# Substitutions in an antibody Fv directed at the CobW C-terminal domain of zebrafish ZNG1

The target was the CobW C-terminal domain of zinc-regulated GTPase metalloprotein activator 1 (ZNG1) from Danio rerio. The site comprised hydrophobic and acidic residues on its helices, together with neighboring loops and the end of the chain. All structures and binding effects were model predictions, and experiments might show otherwise.

Target sequence: TITFEVPGSVSEDLLNIFIQELLWEKTFKNKAGLPMTVIRLKGILSLQQKQKKVMLQGVHELYELEETPEFWADQEPRLNRLVFIGRNLDGEILKKEFIS

Starting Fv: VH: QVQLVQSGAEVKKPGASVKVSCKASGYTFRRRLMHWVRQAPGQGLEWMGYINAKTGDTKYNEKFRGKATMTSDTSASTAYMELSSLRSDDTAVYYCARNSSMVFVLLYWGQGTTVTVSS VL: DIVMTQSPSTLSASVGDRVTITCKASQDIGTDLAWYQQKPGKAPKLLISDASTLQSGVPSRFSGSGSGTEFTLTISSLQPDDFATYFCQQYFSLPLTFGQGTKLEIK

Folding the sequences together gives this model.
């Protein structure tokens, strides 16, 4: 299980590129050159232009983004928390891809 | 390390066209969009649009629709921008730039390609 | 389109001075604002994103602040290397738009 957090709000369009590359194209490899296999993907995200927290849920190649009823509070920092469950995962590589 | 290397300067006459290239290295080309930005002499920066390197889909600033055509060759990790029906006010430096992973900040820039249109 | 207006257009200052450049957006953009530095003959370089987050490798004398419609870039102690033109850019929505630039001249 790999977990990381990234501050700020993210573009939904760009987030979809990352998720689809991860779940559909499956081109990420760990340091040993082995394919990363994601079985479950979970997240609570701050999307640009949205006042509500957005839930990310993925099982194998299927995923969805859905607004939750919970708003970001005025003093609550915007951040994105992701959890990856699978095989051959490398959290440093995944986080680097997400933030670079 | 991420590098964007653009084709060299061009001098063109009005009515001609020009195609600027931007070869990318140091990252997986299809995982990011490639943007084009114009800077006329002594002027500010104007976003022209982007191309999705994986799908070929484009988004143009309406100011440049019909003037600019963006394409890419994913196997060559190269993006292209063609300017048609050149006029003297198309004289500018044209940059390719790559967005960051999750937002439309332009994190890496090519060195720029000067296009001069003169009779 | 979201219009970004910078002030001043030109700023003259001495080494060691504290300088402030402002950028106004024509609508609320939250913190979706970036600052770039551009030296003559060179491509722009990203300094700050999310209004206040310093990019890796950018000297700590640079800082950004603001949200909504008004933003500032501050250089706390001007160095000779800081001679450049500075641009703000909103990335709240497409098309991406830049301020007209602020030329910082070192006396």
């Amino acid at each position: 299980t790999i977990t990381f957090e990234v501050p700020g709000s993210v573009s939904e369009d760009l987030l979809n590129i990352f998720i689809q590359e991860l779940l559909w194209e499956k081109t990420f490899k760990n340091k040993a050159g082995l394919p990363m296999t994601v079985i479950r993907l979970k997240g609570i995200l701050s999307l640009q232009q949205k006042q509500k927290k957005v839930m990310l849920q993925g099982v194998h190649e299927l995923y969805e983004l859905e607004e939750t009823p919970e708003f970001w509070a005025d003093q609550e920092p915007r951040l994105n928390r992701l959890v990856f469950i699978g095989r051959n995962l490398d959290g440093e590589i995944l986080k680097k891809e997400f933030i670079s | 390390q991420v590098q964007l290397v653009q084709s060299g300067a061009e001098v063109k006459k009005p009515g001609a066209s020009v195609k600027v290239s931007c070869k990318a290295s140091g990252y997986t080309f299809r995982r990011r969009l490639m943007h084009w930005v114009r800077q006329a002499p002594g002027q500010g920066l104007e976003w022209m649009g982007y191309i999705n390197a994986k799908t070929g889909d484009t988004k143009y600033n309406e100011k440049f629709r019909g003037k600019a055509t963006m394409t890419s060759d994913t196997s060559a990790s190269t993006a292209y921008m063609e300017l048609s029906s050149l006029r003297s006010d198309d004289t500018a430096v044209y940059y390719c730039a790559r967005n960051s992973s999750m937002v439309f900040v332009l994190l890496y820039w090519g060195q720029g390609t000067t296009v001069t249109v003169s009779s | 389109d979201i219009v970004m207006t910078q002030s001043p257009s030109t700023l003259s200052a001495s080494v060691g001075d504290r300088v402030t450049i402002t950028c106004k957006a024509s609508q609320d953009i939250g913190t979706d604002l970036a600052w770039y530095q551009q030296k003559p003959g060179k491509a722009p370089k990203l300094l700050i994103s999310d209004a206040s987050t310093l990019q890796s490798g950018v000297p700590s004398r640079f800082s950004g602040s603001g949200s909504g419609t008004e933003f500032t870039l501050t250089i706390s102690s001007l160095q000779p290397d800081d001679f450049a033109t500075y641009f703000c850019q909103q990335y709240f929505s497409l098309p991406l738009t830049f301020g007209q630039g602020t030329k910082l001249e070192i006396k």

Residues were numbered sequentially along each chain, without an antibody numbering scheme. Each variant was compared with the parent sequence, meaning the best design up to that point, and substitutions were carried forward only where stated.

## CDR-H3 and the adjacent CDR-L1

Heavy-chain V103->T altered a CDR-H3 valine that grazed target S9, V10, S11, L14 and Q48. The predicted consequence was preserved binding. Threonine still brushed S9, L14 and Q48, and such loose contact probably left room for a polar group of similar shape.

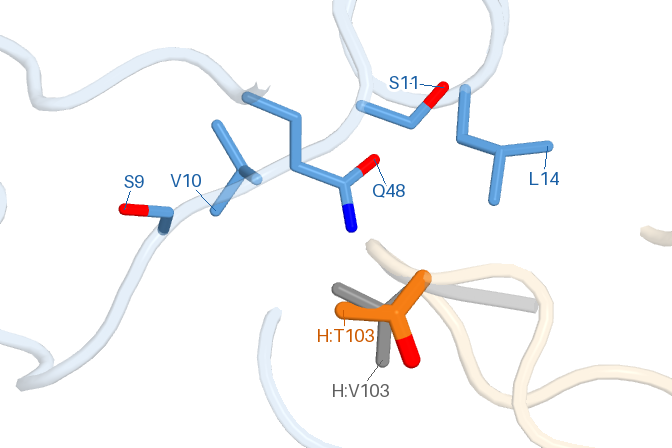
Heavy-chain V103->T near target S9, V10, S11, L14 and Q48, with the old side chain gray, the new one orange and target residues blue. Dashes in these pictures mark polar contacts in a single prediction; the text counts only contacts that most of the models share.

Heavy-chain N99->I replaced an asparagine resting against target L14. Under this substitution, predicted affinity moved downward. Isoleucine kept that contact, but among other shifts, heavy-chain R31 lost its bonds to target E21 and T27. The branched side chain may have changed how the loops sat.

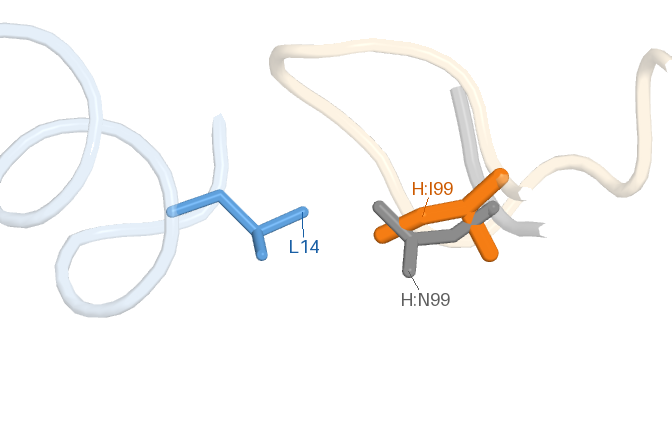
Heavy-chain N99->I beside target L14.

Light-chain D32->N removed the charge from a CDR-L1 residue that lay against target Q48 and hydrogen-bonded to it. The modeled interface became neither stronger nor weaker. Asparagine made the same contacts, suggesting that Q48 did not need a charged partner.

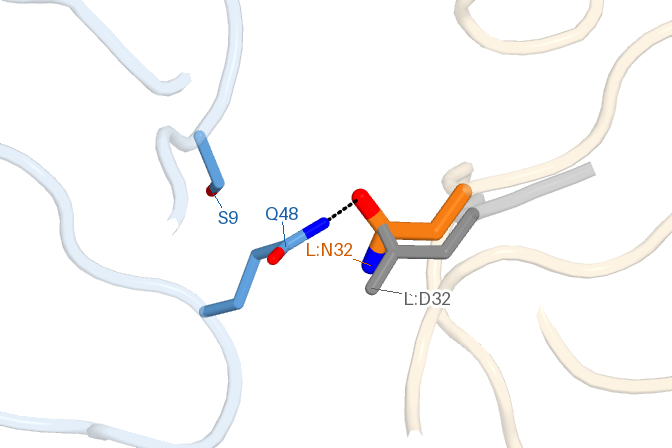
Light-chain D32->N with target S9 and Q48.

Heavy-chain M102->V shortened a CDR-H3 residue that nestled among target V10, L14, L15, F18 and F98 and shared a backbone hydrogen bond with S11. The change was predicted to hurt binding severely. The complex could not be modeled reliably, so no contacts were available to explain the loss in this parent sequence.

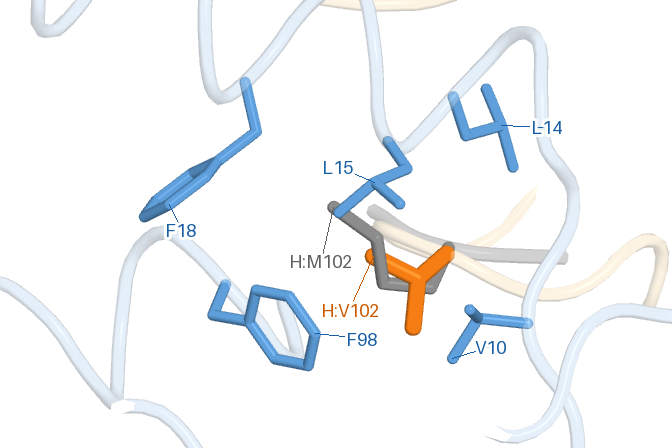
Heavy-chain M102->V with target V10, L14, L15, F18 and F98.

Heavy-chain R98->S truncated an arginine at the base of CDR-H3 that only skimmed target S100. The net result was far poorer predicted binding. Serine had no stable target contact, and heavy-chain R30 and R31 lost their salt bridges to target E21. The larger residue may have supported the surrounding loops.

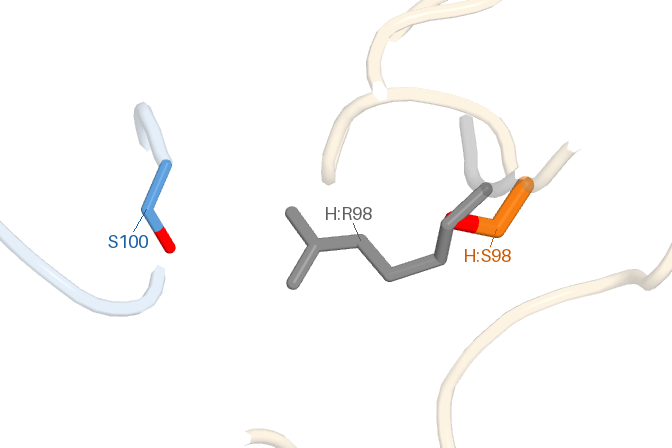
Heavy-chain R98->S near target S100.

Heavy-chain S101->A changed a serine that touched target F98 and hydrogen-bonded to the backbone of target E97, F98 and S100. As modeled, it appeared to enhance binding, and the variant became the parent sequence. Alanine kept the backbone bond to S100 and lay against both F98 and I99. A methyl group probably suited this hydrophobic spot better than a hydroxyl, which is costly to remove from water.

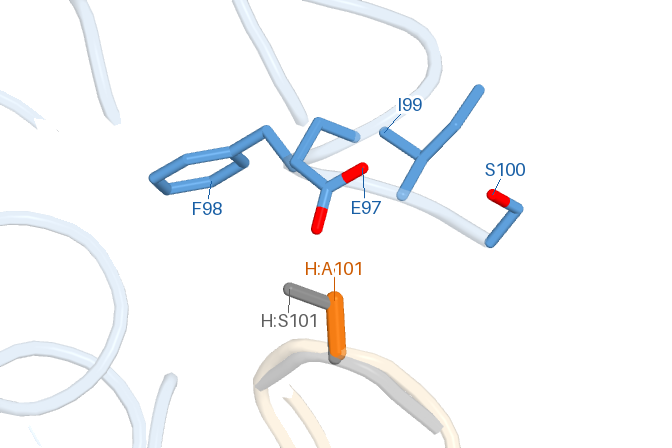
Heavy-chain S101->A against target E97, F98, I99 and S100.

## CDR-H2 and the acidic helix

Heavy-chain K54->R exchanged a lysine that leaned on target E25 and formed a salt bridge with it. Predicted affinity did not move appreciably. Arginine retained these interactions and added a hydrogen bond to target Q20, so either cation seemed adequate.

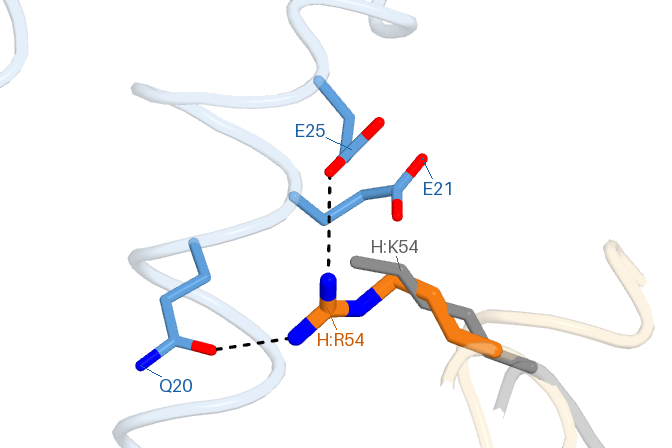
Heavy-chain K54->R with target Q20, E21 and E25.

## The CDR-H3 tip and CDR-L3

Heavy-chain M102->I replaced the methionine, which now contacted target V10, L15, F18 and F98. The modeled interface became slightly stronger, and isoleucine was carried forward. It retained V10, F98 and the backbone bond to target S11, while heavy-chain F104 gained contact with S11. Its narrower reach did not explain the gain, although a less flexible side chain may cost less to immobilize.

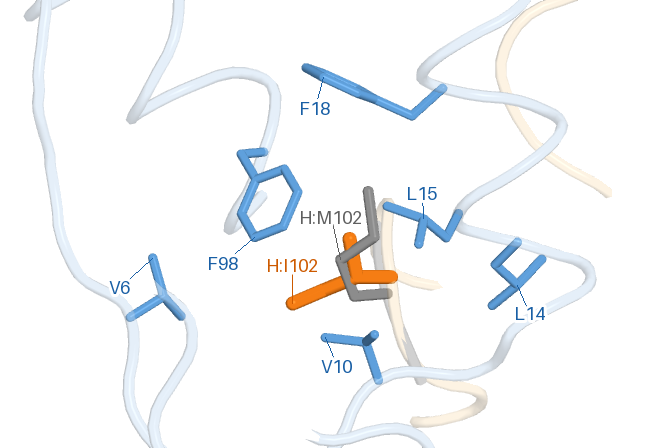
Heavy-chain M102->I among target V6, V10, L14, L15, F18 and F98.

Light-chain F92->S removed a CDR-L3 ring that rested on target Q49. The change was neutral for predicted binding. Serine lost the packing but kept the hydrogen bond from its backbone to Q49, implying that the ring contributed little.

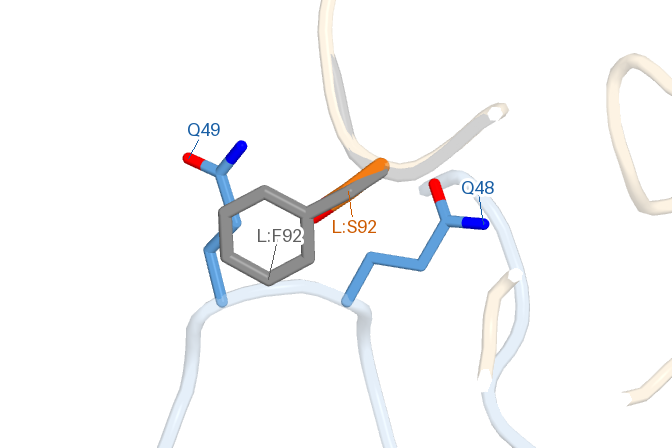
Light-chain F92->S beside target Q48 and Q49.

Heavy-chain I102->V trimmed the isoleucine lying against target V10 and F98. The result was improved predicted binding, and valine entered the parent sequence. It kept those contacts and the backbone bond to S11 and also reached target L15, while heavy-chain V103 settled onto target V10. The loop may have seated more closely. Valine had fared very badly alongside heavy-chain S101, so its benefit apparently depended on A101.

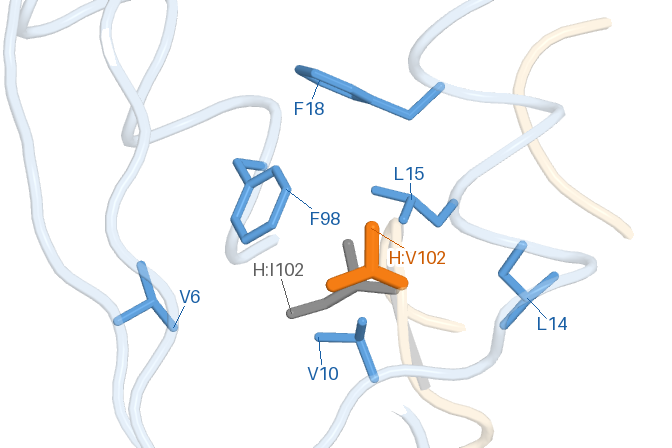
Heavy-chain I102->V among target V6, V10, L14, L15, F18 and F98.

Heavy-chain V102->R placed a long, charged residue where valine met target V10, L15 and F98. In the model it appeared to impair binding. Arginine touched target V6, V10 and F98 and hydrogen-bonded to the S9 backbone, but lost L15. The new bond probably could not offset the cost of a charge in hydrophobic surroundings.

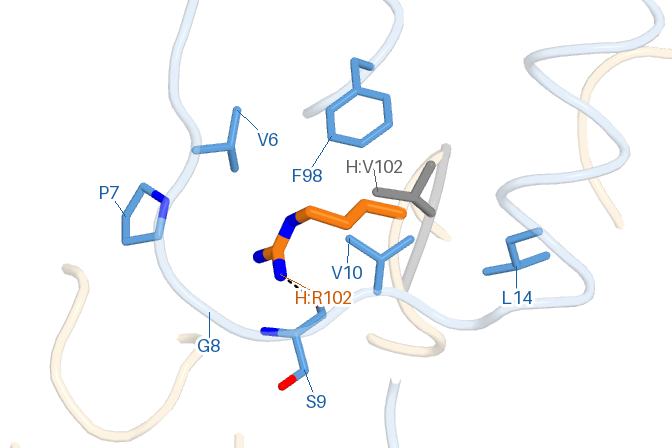
Heavy-chain V102->R with target V6, P7, G8, S9, V10, L14 and F98.

Heavy-chain F104->Y added a hydroxyl to the ring covering target S11 and L14. The computed consequence was preserved binding. Tyrosine covered the same residues, presumably because the ring supplied the contact in both cases.

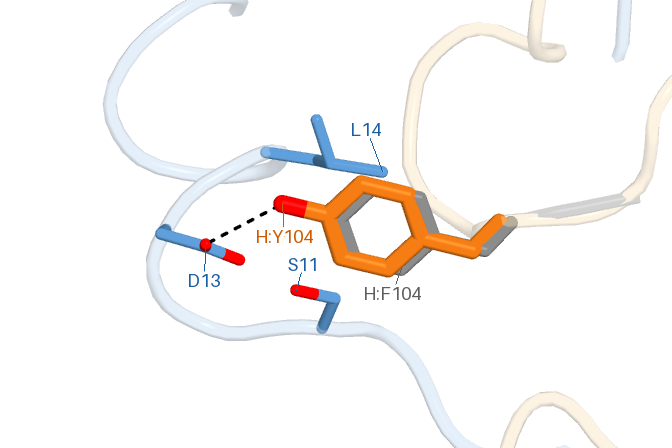
Heavy-chain F104->Y near target S11, D13 and L14.

## CDR-H1 and the target helices

Heavy-chain R32->Y replaced an arginine that formed a salt bridge with target E97 and hydrogen-bonded to the backbone of E97 and S100. Predicted affinity stayed about level. Tyrosine kept only the S100 bond, while heavy-chain N99 and V102 gained contact with target L14 and F18, respectively. The salt bridge thus seemed replaceable.

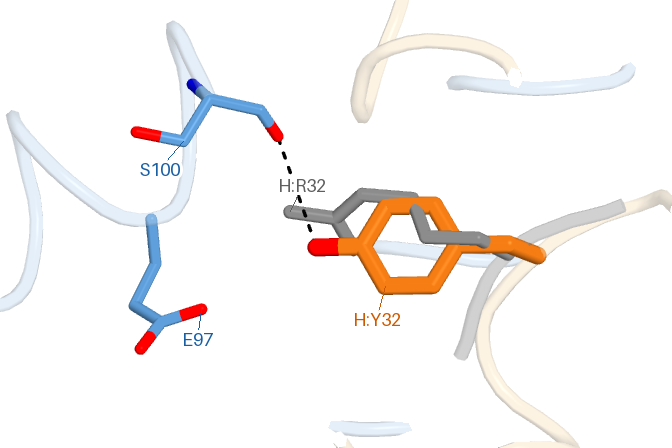
Heavy-chain R32->Y with target E97 and S100.

Heavy-chain R30->S removed an arginine that lay along target E21 and paired with its charge. The computed interface was neither stronger nor weaker. Serine hydrogen-bonded to E21, which may have sufficed with other basic residues nearby.

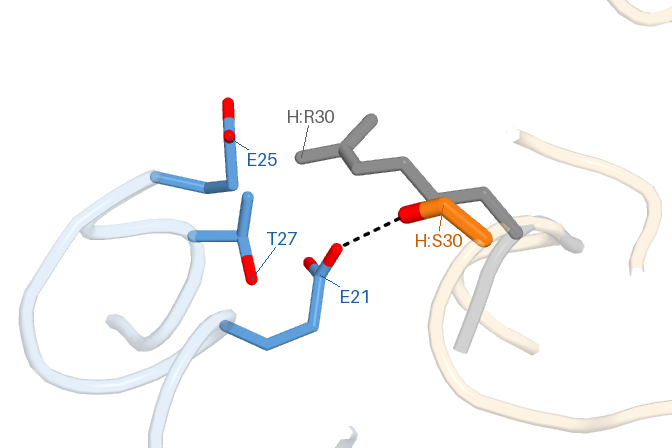
Heavy-chain R30->S near target E21, E25 and T27.

Heavy-chain L33->V shortened a leucine in contact with target L14. The change hurt predicted binding. Valine still reached L14, but heavy-chain R32 lost its bonds to target E97. A shorter, beta-branched residue may have displaced CDR-H1.

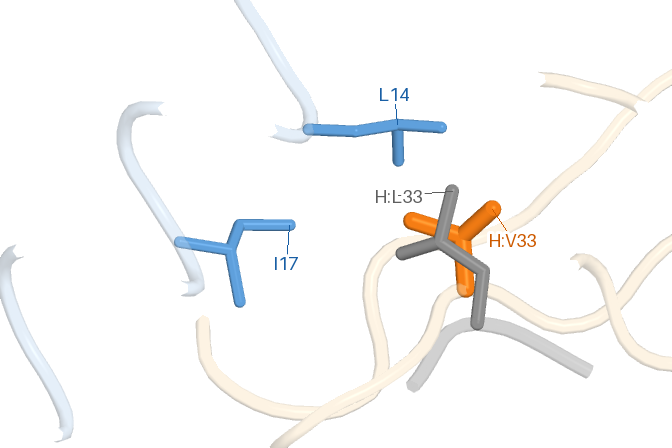
Heavy-chain L33->V beside target L14 and I17.

## The target's chain end and flanking loop

Heavy-chain S100->T added a methyl group to a CDR-H3 serine that abutted the target's own S100. The outcome was poorer predicted binding. Threonine made only glancing contact with target L14, I99 and S100, and heavy-chain F104 no longer rested on target S11. There was probably little room for the extra branch.

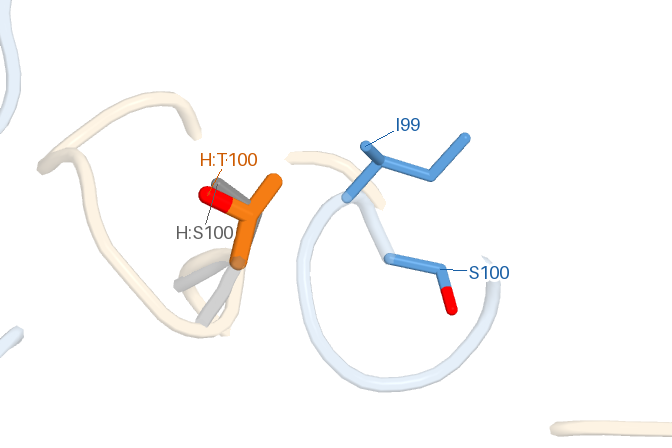
Heavy-chain S100->T with target I99 and S100.

Heavy-chain R32->K kept the charge of the arginine bonded to target E97 and S100. As modeled, it appeared to impair binding greatly. Lysine merely brushed S100, and heavy-chain R31 lost its bonds to target E21 and the T27 backbone. Because tyrosine had been tolerated, a broad, flat hydrogen-bond donor seemed more important here than charge.

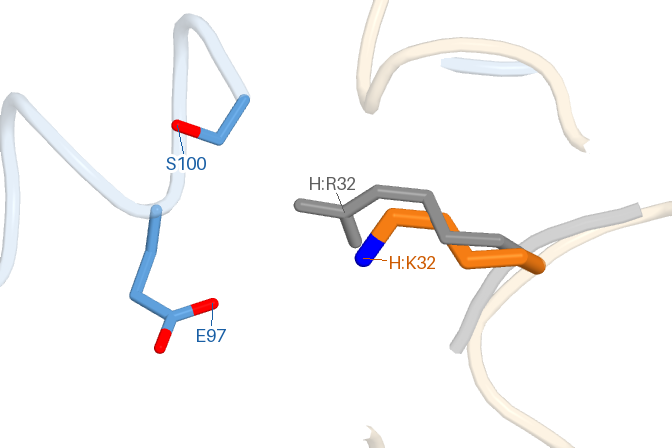
Heavy-chain R32->K with target E97 and S100.

Light-chain F92->Y extended the ring lying on target Q49. The predicted consequence was essentially unchanged binding. Tyrosine retained both the packing and the backbone hydrogen bond. Together with the serine variant, this suggested a permissive position.

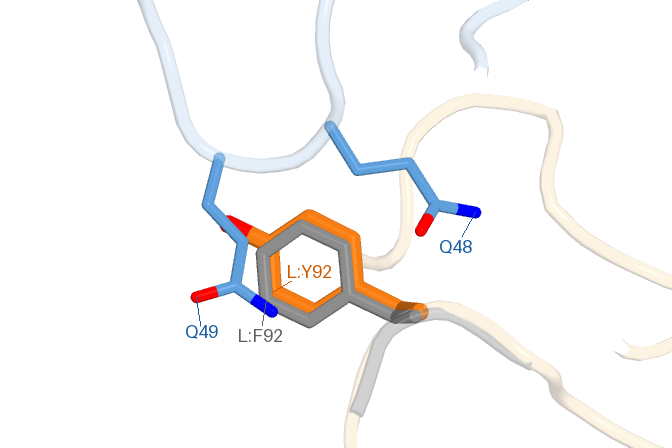
Light-chain F92->Y beside target Q48 and Q49.

Heavy-chain R98->L replaced an arginine that by now hydrogen-bonded to the backbone of target S100. Predicted affinity scarcely moved. Leucine made no persistent target contact, and heavy-chain Y27 gained a hydrogen bond to target E97. Heavy-chain R30 and R31 lost their salt bridges to target E21, as with serine, so those losses alone did not explain the earlier drop. Leucine may have supplied bulk that serine lacked, although the parent sequences differed.

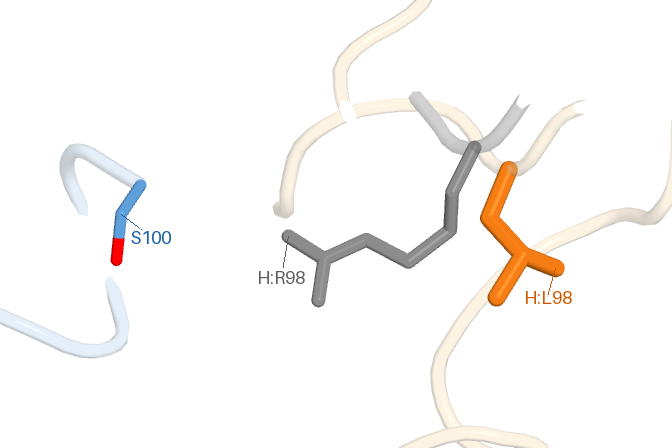
Heavy-chain R98->L near target S100.

## The whole interface

The best design carried heavy-chain S101->A/M102->V and was predicted to bind far better than the starting Fv.

Final Fv: VH: QVQLVQSGAEVKKPGASVKVSCKASGYTFRRRLMHWVRQAPGQGLEWMGYINAKTGDTKYNEKFRGKATMTSDTSASTAYMELSSLRSDDTAVYYCARNSAVVFVLLYWGQGTTVTVSS VL: DIVMTQSPSTLSASVGDRVTITCKASQDIGTDLAWYQQKPGKAPKLLISDASTLQSGVPSRFSGSGSGTEFTLTISSLQPDDFATYFCQQYFSLPLTFGQGTKLEIK

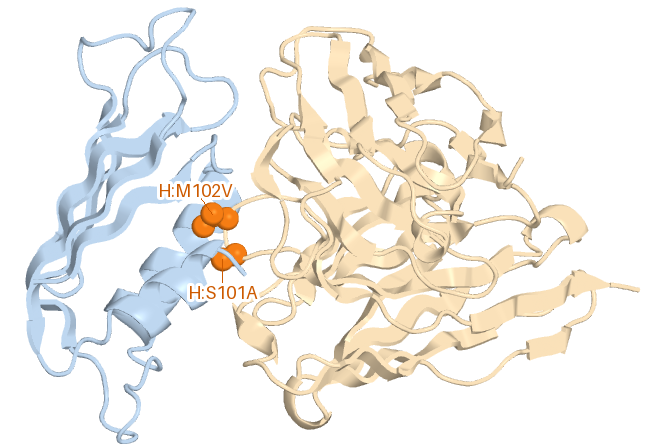
The final complex, with the target pale blue, the binder pale orange and the side chains of heavy-chain S101->A/M102->V as orange spheres.

The predictions favored compact, nonpolar residues at the CDR-H3 tip. Heavy-chain A101 and V102 together covered target V10, L15 and F98, with backbone hydrogen bonds to target S100 and S11. Around them, the heavy chain did best with a small residue at 100, asparagine at 99, leucine at 33 and either tested aromatic ring at 104. It also appeared to need a flat hydrogen-bond donor at 32 and possibly bulk at 98.

Heavy-chain R30, R31, R32 and K54 faced the acidic target residues E21, E25 and E97, although the charge at 30 or 32 could be spared individually and R31 was never varied. Light-chain 32 and 92 and heavy-chain 54 and 103 tolerated the substitutions tried. In the heavy chain, the predictions disfavored arginine at 102, valine at 102 without alanine at 101, lysine at 32, serine at 98, and beta-branched replacements at 33, 99 and 100.